A nanobody against a Sushi domain-containing protein from Actinomycetota

The starting design is a 121-residue nanobody that rests on its target, a Sushi domain-containing protein from Actinomycetota, with all three CDR loops and a little framework. Every structure and outcome here reflects a computed view of the interface, not a lab measurement.

Target sequence: MVNRQVKEPTAFTSPSGNVGCHLDASVARCDIRERSWAPPLRPASCEFAYGQGMTLRPGRPAEFVCSGDSALGVGAELGYGDSITAGTLRCESADTGITCRDTKTRHGFTLSRQAYHLF

Starting nanobody: QVQLQESGGGLVQAGGSLRLSCTYSGQYNVLPSGGWFRQAPGKERETVATIKALGYTTQYADAVKGRFTISRDNAKDTVYLEMNSLKPEDTAVYYCASGVIRRGRLVPRNWGQGTQVTVSS

Here is the predicted structure of the unmutated complex.
């Protein structure tokens, strides 16, 4: 079990590589390659791609990202049971998916092939 | 509908420094990838520097490497271009742009109105 604190933007992946994430003190962002669930329809306010991932900023609720870039395929594996923290944002890896949360507000997301949750 | 506003242009002597700012507004939940471009009189607009929304990876035109630094501040919705050791050849209208990454490169979708940088000898 490894718990890292980072000060620099850091990329990591789930053990299977199906989820890729970027973390720093200003944002936790994770994208997913293969999923069994359907994302919400892209809102008219989003002029970029939608449905591929989640974003969490300190003090704000987690949401589906509106972005034209990808967090997939970059960084070292974050093994099951391991976590990485930047400021108030913490991401944890489990066989049930990647969970990122703001430890101050408790907002966050869980992302896996089988399900997503925004909390 | 990302909107961009440049500031910080002006007149500076050769060897001097300027800092350009590009403030983003509009509807987005991730500050998009962006960059700075420039157009000198009689020349085509060219890429100066880009910075990705994720990992903040930067790319620079050869002509400015080692002299210019692009950075971003997500809390202020702002992308900066720090320009040092300025040369008369850097004289141009500088535009900021936002867009998407395709094949590792910024494809601009939105532009600012531009800010003039003039470097006197």
């Amino acid at each position: 079990m490894v718990n890292r604190q980072v000060k620099e933007p850091t990329a990591f992946t789930s053990p299977s590589g199906n989820v890729g994430c970027h973390l720093d003190a200003s944002v936790a962002r994770c994208d997913i390659r293969e999923r069994s669930w359907a994302p919400p329809l892209r809102p008219a306010s989003c002029e970029f791609a939608y449905g591929q991932g989640m974003t969490l900023r300190p003090g704000r609720p987690a949401e589906f990202v509106c972005s034209g870039d990808s967090a997939l395929g970059v960084g070292a594996e974050l093994g099951y049971g391991d976590s990485i923290t930047a400021g108030t944002l913490r991401c944890e890896s489990a066989d049930t998916g990647i969970t990122c949360r703001d430890t101050k507000t408790r907002h966050g997301f869980t992302l896996s092939r089988q399900a997503y949750h925004l909390f | 509908q990302v909107q961009l506003q440049e500031s910080g242009g002006g007149l500076v002597q050769a060897g001097g420094s300027l800092r350009l700012s590009c403030t983003y507004s509009g509807q987005y939940n991730v500050l998009p990838s962006g960059g700075w471009f420039r157009q000198a009189p009689g020349k085509e607009r060219e890429t100066v520097a880009t910075i990705k929304a994720l990992g903040y990876t930067t790319q620079y035109a050869d002509a400015v490497k080692g002299r210019f630094t692009i950075s971003r501040d997500n809390a202020k919705d702002t992308v900066y271009l720090e320009m040092n050791s300025l040369k008369p050849e850097d004289t141009a209208v500088y535009y900021c742009a936002s867009g998407v990454i395709r094949r590792g490169r910024l494809v601009p979708r939105n532009w600012g109105q531009g800010t003039q940088v003039t470097v006197s000898s």

Numbering is sequential along each chain. In CDR1, N29 and V30 lie against the target's V65, and S33 hydrogen bonds to its D69. In CDR2, L54 and Y56 cover a patch that includes target P9, H22, D24 and R29. CDR3 meets target E47, F48, G68 and D69. Each step mutates the current lead, initially this design, and is compared with it.

Looking at R102→Y in CDR3, the predicted binding verdict is unfavorable. Neither arginine nor tyrosine holds a steady contact with the target. Framework residue V2 loses its packing on target F48, so the cost may be indirect.

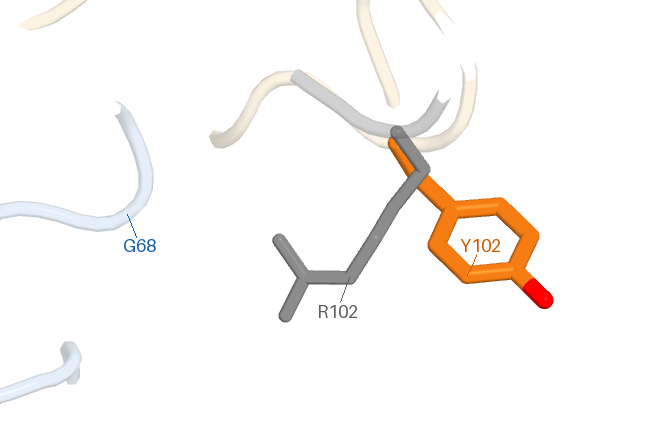
R102→Y near target G68, with the old side chain in gray, the new one in orange and target residues in blue. Each close-up shows one of several predicted models, with close polar atoms joined by dashes; a bond that most other predictions lack is treated as absent in the text.

For V100→R in CDR3, the computed effect on binding is unfavorable. Valine packs on target F48 and G68, whereas arginine only grazes G68, and CDR2 sheds some packing too. A compact hydrophobic group probably suits the phenylalanine ring better than a long, charged one.

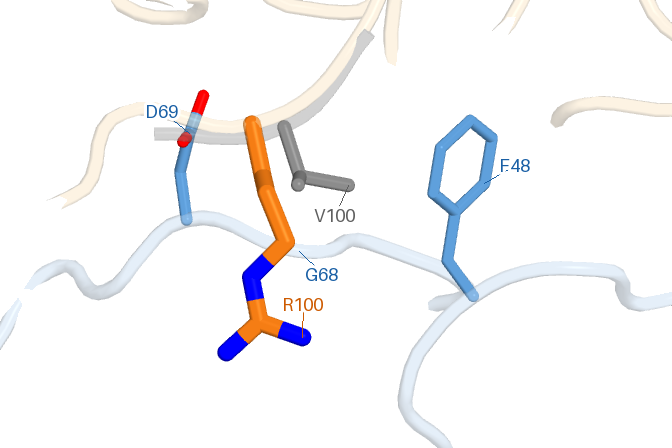
V100→R with target F48, G68 and D69.

With G99→S in CDR3, affinity is expected to stay about the same. Neither residue makes steady contact with the target, so the small side chain seems to fit without adding anything. The lead is unchanged.

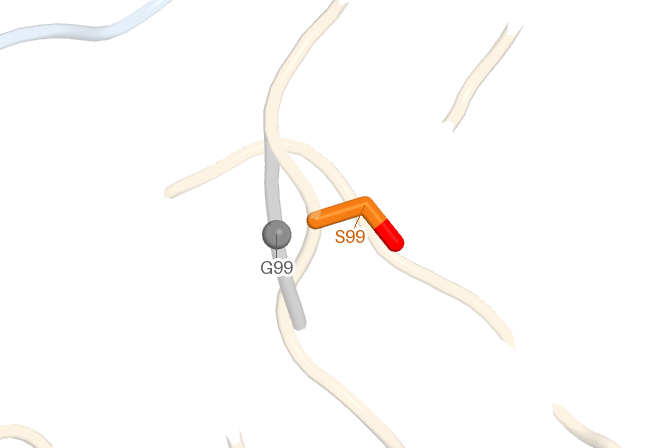
G99→S, with no target residue close enough to be drawn.

Were the binder to take on L54→I in CDR2, the predicted result would be little change in binding. Isoleucine keeps leucine's packing on target H22, R29, S70 and A71, but not on D69, and minor gains and losses occur elsewhere. The two similarly sized hydrophobic residues appear interchangeable, and the lead keeps leucine.

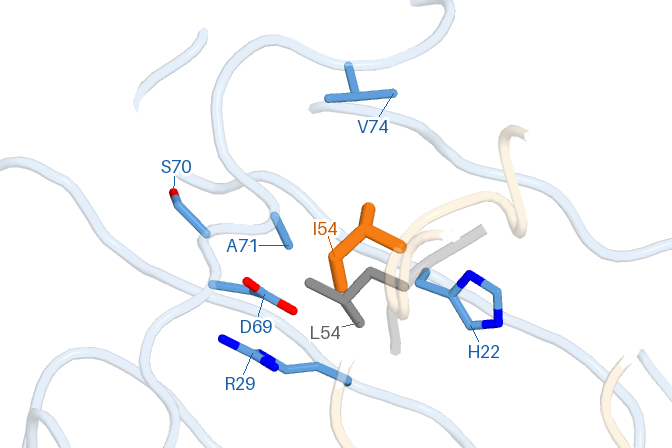
L54→I with target H22, R29, D69, S70 and A71.

In silico, the R102→M variant's affinity declines relative to the current lead. Methionine, like arginine, finds no steady partner, and the binder's P32 comes off target F48. Both replacements at 102 remove a positive charge, but the contacts do not establish why arginine is preferred.

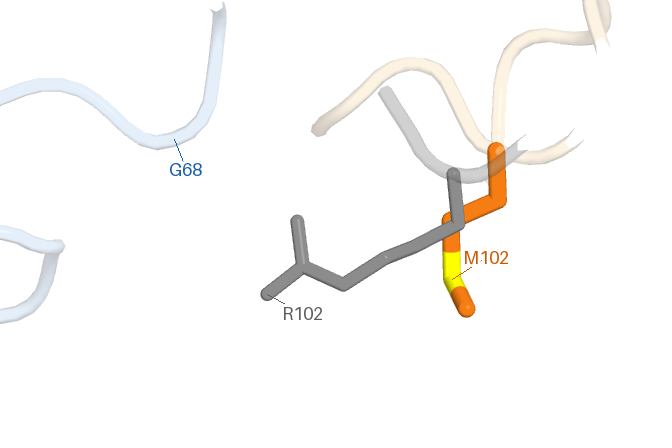
R102→M near target G68.

Looking at V30→D in CDR1, the predicted verdict is favorable. Aspartate retains valine's packing on target T55 and V65 while adding a salt bridge to target R29 and a hydrogen bond to T55. Engaging these polar neighbors likely outweighs the loss of the binder's V2 from target F48. This variant becomes the current lead.

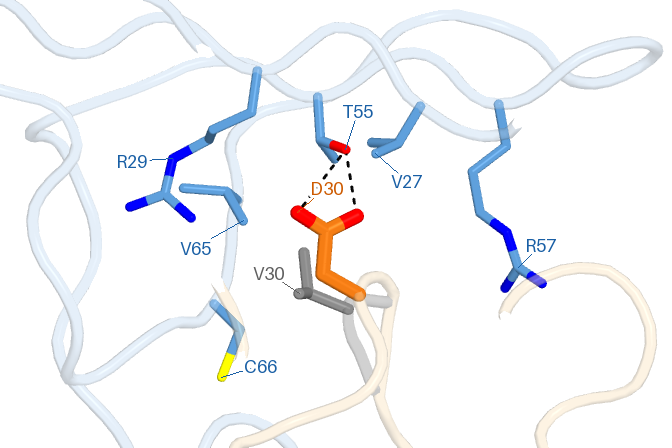
V30→D with target R29, T55 and V65.

For S33→H in CDR1, the computed effect is strongly unfavorable. Serine hydrogen bonds to target D69, but with histidine the complex cannot be modelled with confidence. The ring may be too bulky, though there are no reliable contacts to confirm it.

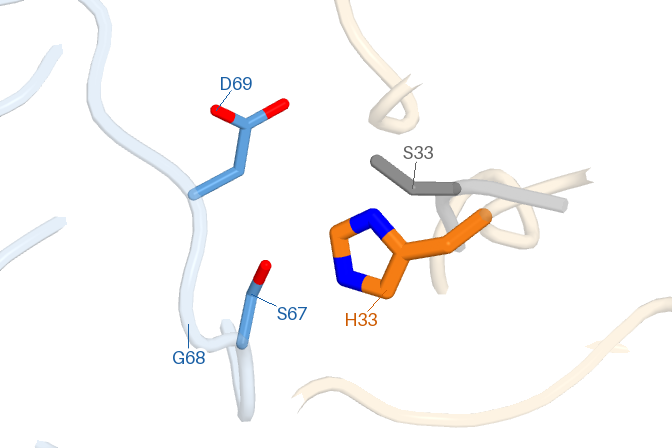
S33→H with target S67, G68 and D69.

With G99→R, affinity is expected to decrease. Glycine just brushes target F48, and arginine just brushes D69. The binder's V2 and I101 gain contacts while its Y56 loses packing on target D24, a mixed picture that does not explain the decline. Since serine is tolerated, size or charge may be the problem.

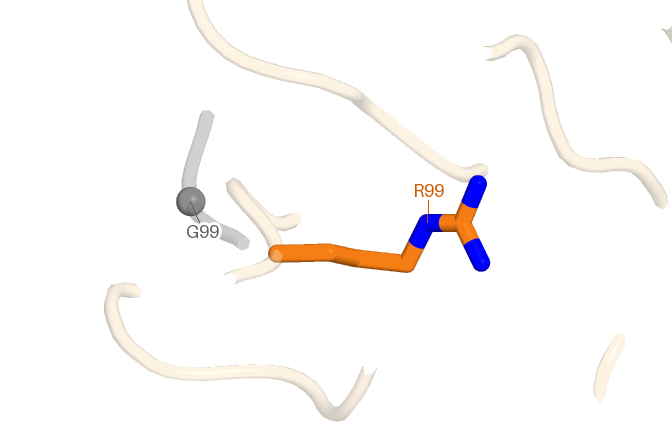
G99→R, with no target residue near enough to appear.

Were the binder to take on S33→R, the predicted result would be weaker binding. Despite its complementary charge, arginine hardly reaches target D69, and serine's hydrogen bond is gone. Nearby, the binder's D30 shifts from target T55 to S67, and its P32 leaves target F48. Together with histidine, this suggests that position 33 needs a small side chain.

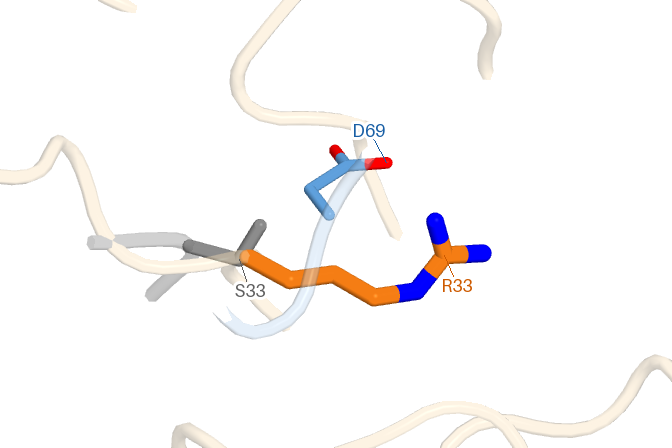
S33→R with target D69.

In silico, the D30→Q variant's affinity improves over the current lead. Glutamine gives up the salt bridge and the contacts with target T55, but hydrogen bonds to target R29 and S67 and still packs on V65. Its longer amide, both donor and acceptor, may link these polar partners better, so a negative charge seems dispensable. Q30 is carried forward.

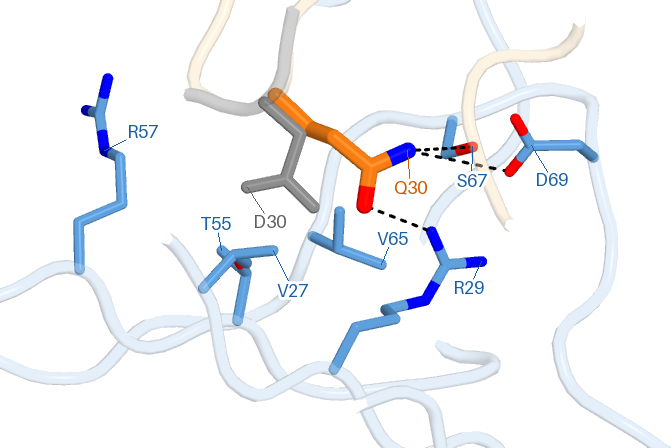
D30→Q with target R29, T55, V65 and S67.

Looking at N29→S in CDR1, the predicted verdict is unfavorable. Asparagine packs on target T55, E63 and V65 and hydrogen bonds to the backbone of F64 and C66. Serine, probably too short to serve both backbone sites, loses the F64 bond and the T55 packing. The binder's Q30 also lets go of target S67.

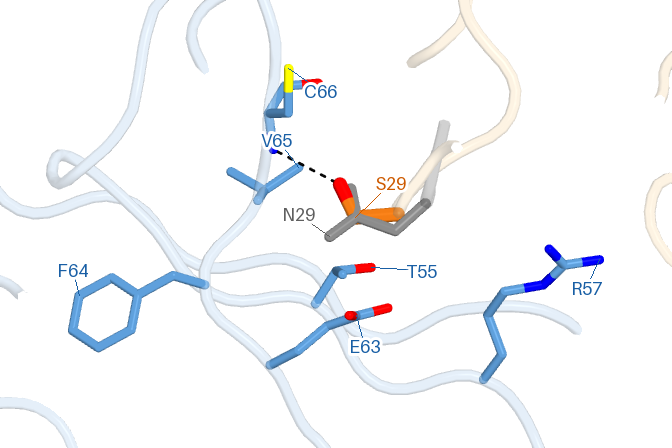
N29→S with target T55, E63, F64, V65 and C66.

For Q27→L in CDR1, the computed effect is strongly unfavorable. Glutamine packs on target S45, while leucine makes no steady contact and the nanobody shifts position. The binder's N29 loses its hold on target T55, V65 and C66, and its Q30 bonds to the backbone of target S45 and E47. The glutamine may therefore help keep the loop in register.

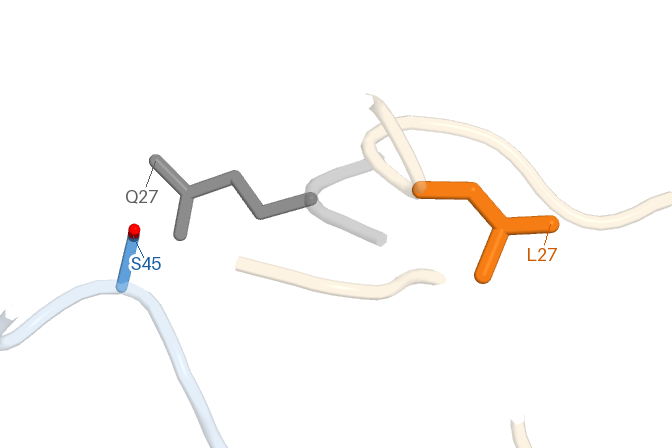
Q27→L with target S45.

With N29→P, affinity is expected to fall sharply. Proline packs on target E63 and C66 but cannot donate a hydrogen bond, and asparagine's bonds to the target backbone disappear. The binder's Q27, Q30 and P32 also lose contacts, suggesting that the rigid ring disturbs CDR1 more widely.

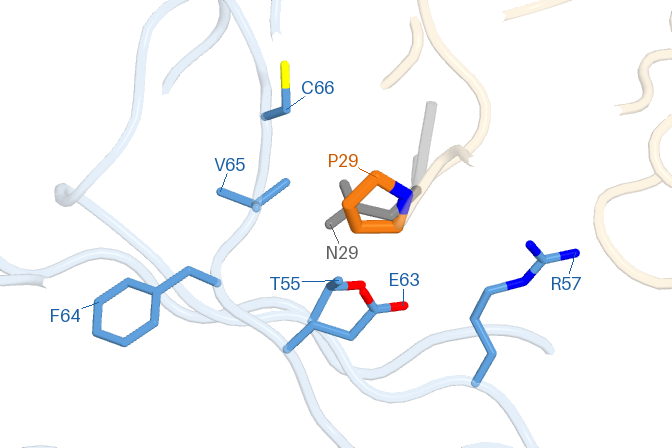
N29→P with target E63, F64, V65 and C66.

Were the binder to take on Y56→I in CDR2, the predicted result would be a loss of binding. Isoleucine still packs on target P9 but has no hydroxyl to replace tyrosine's hydrogen bond to target D24. That missing bond is the likely cost.

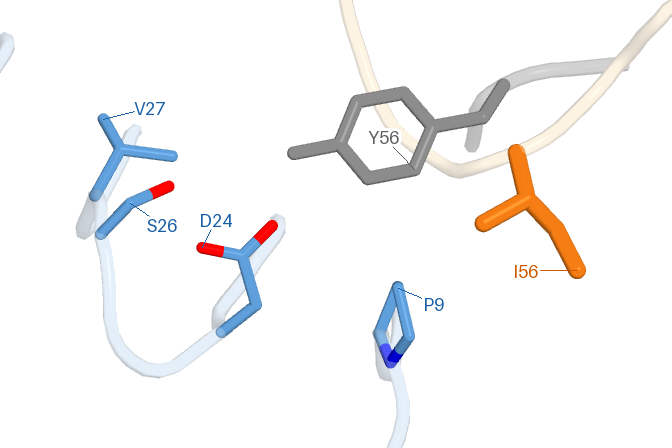
Y56→I with target P9 and D24.

In silico, the L54→E variant's affinity drops far below that of the current lead. Leucine packs on target H22, R29 and A71. Glutamate keeps only H22 and forms no salt bridge with R29, while the binder's Y56 loses its bond to target D24. A carboxylate is probably ill suited to a packing role so near the target's acidic D69.

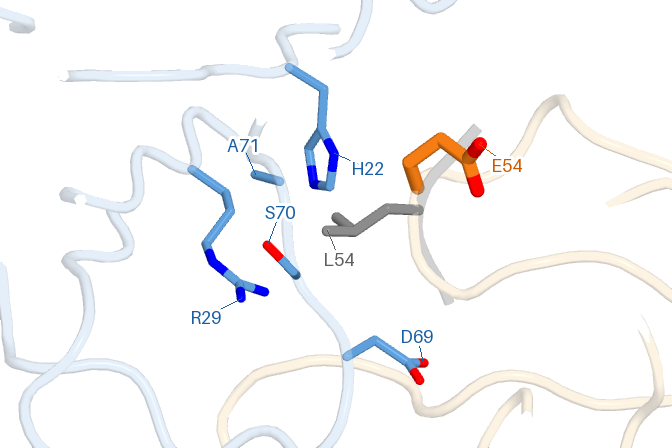
L54→E with target H22, R29, D69, S70 and A71.

Looking at N29→W, the predicted verdict is strongly unfavorable. Tryptophan spreads over target S45, C46, E63, V65 and C66, but makes none of asparagine's bonds to the backbone, and the binder's Q27, Q30 and P32 again lose contacts. Broader packing apparently cannot replace a well-placed amide.

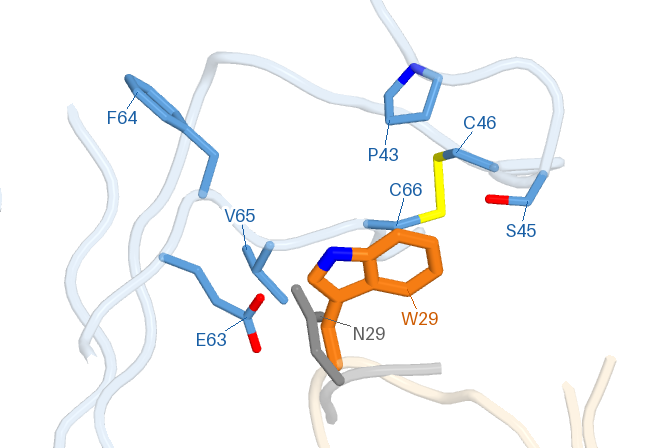
N29→W with target S45, C46, E63, V65 and C66.

For L54→A, the computed effect is unfavorable. Alanine packs on target S70 and A71, and its backbone bonds to target D69, but it no longer reaches H22 or R29. Given that isoleucine is tolerated, the site seems to need hydrophobic bulk, which new backbone bonds do not make up for.

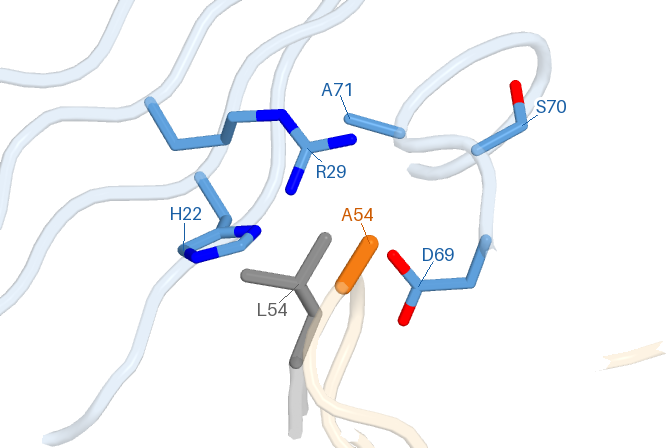
L54→A with target H22, R29, D69, S70 and A71.

With G55→L in CDR2, affinity is expected to increase. Glycine scarcely meets target H22, whereas leucine packs on target P9, T10, A11 and H22 and bonds to H22 through its backbone. The binder's Y56 also gains packing and a hydrogen bond with H22. Leucine appears to fill an unused surface, and this variant becomes the current lead.

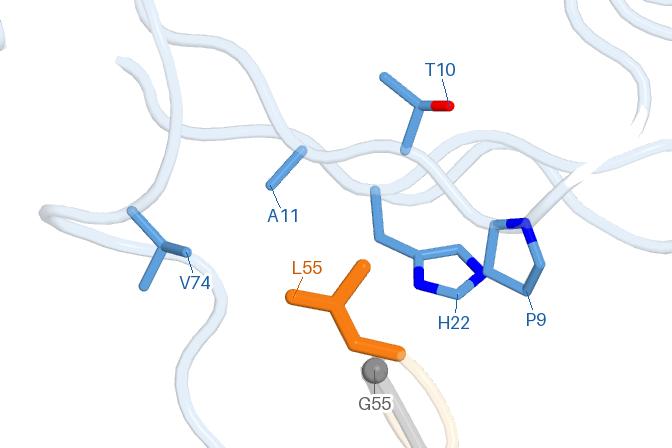
G55→L with target P9, T10, A11 and H22.

Were the binder to take on L55→N, the predicted result would be a large loss of binding. Asparagine loses the packing on target P9, T10 and A11 and only skims H22, from which the binder's Y56 also withdraws. A new salt bridge from framework D77 to target R57 does not compensate. As asparagine is not much smaller than leucine, hydrophobic character is likely what matters.

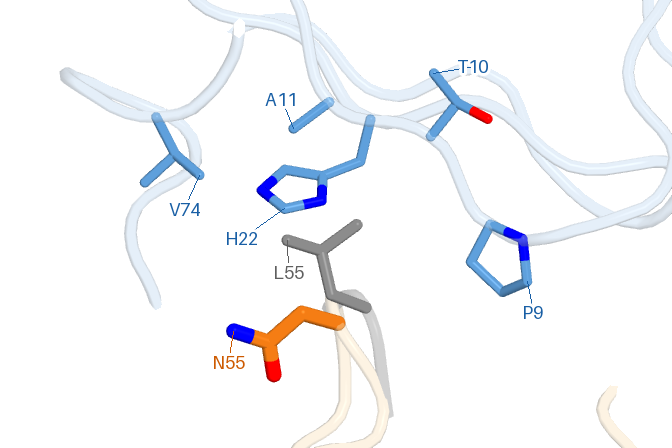
L55→N with target P9, T10, A11 and H22.

The best design overall carries V30→Q, reached by way of aspartate, and G55→L. It is predicted to bind far better than the start, and its interface is modelled with confidence.

Final nanobody: QVQLQESGGGLVQAGGSLRLSCTYSGQYNQLPSGGWFRQAPGKERETVATIKALLYTTQYADAVKGRFTISRDNAKDTVYLEMNSLKPEDTAVYYCASGVIRRGRLVPRNWGQGTQVTVSS

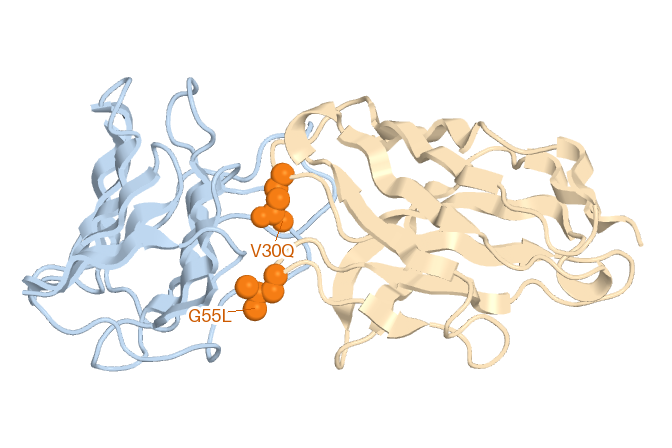
The final complex, with the target in pale blue, the binder in pale orange and the side chains that differ from the start as orange spheres.

Against this target, the predictions favor a polar CDR1 and a largely hydrophobic CDR2. In CDR1, they favor glutamine at 27 beside target S45, asparagine at 29 bonding to the backbone of target F64 and C66, glutamine at 30 linking target R29 and S67, and a small serine at 33 for target D69. In CDR2, they favor leucine or isoleucine at 54 against target H22 and R29, leucine at 55 over target P9 to A11, and tyrosine at 56 bonding to target H22 and D24. In CDR3, they favor a small residue at 99, valine at 100 against target F48 and, for unclear reasons, arginine at 102. They disfavor charged or polar replacements for the hydrophobic residues at 54, 55 and 100, trimming 54 to alanine, bulk at 33 or 99, and giving up the hydrogen bonds at 29 and 56 for packing alone.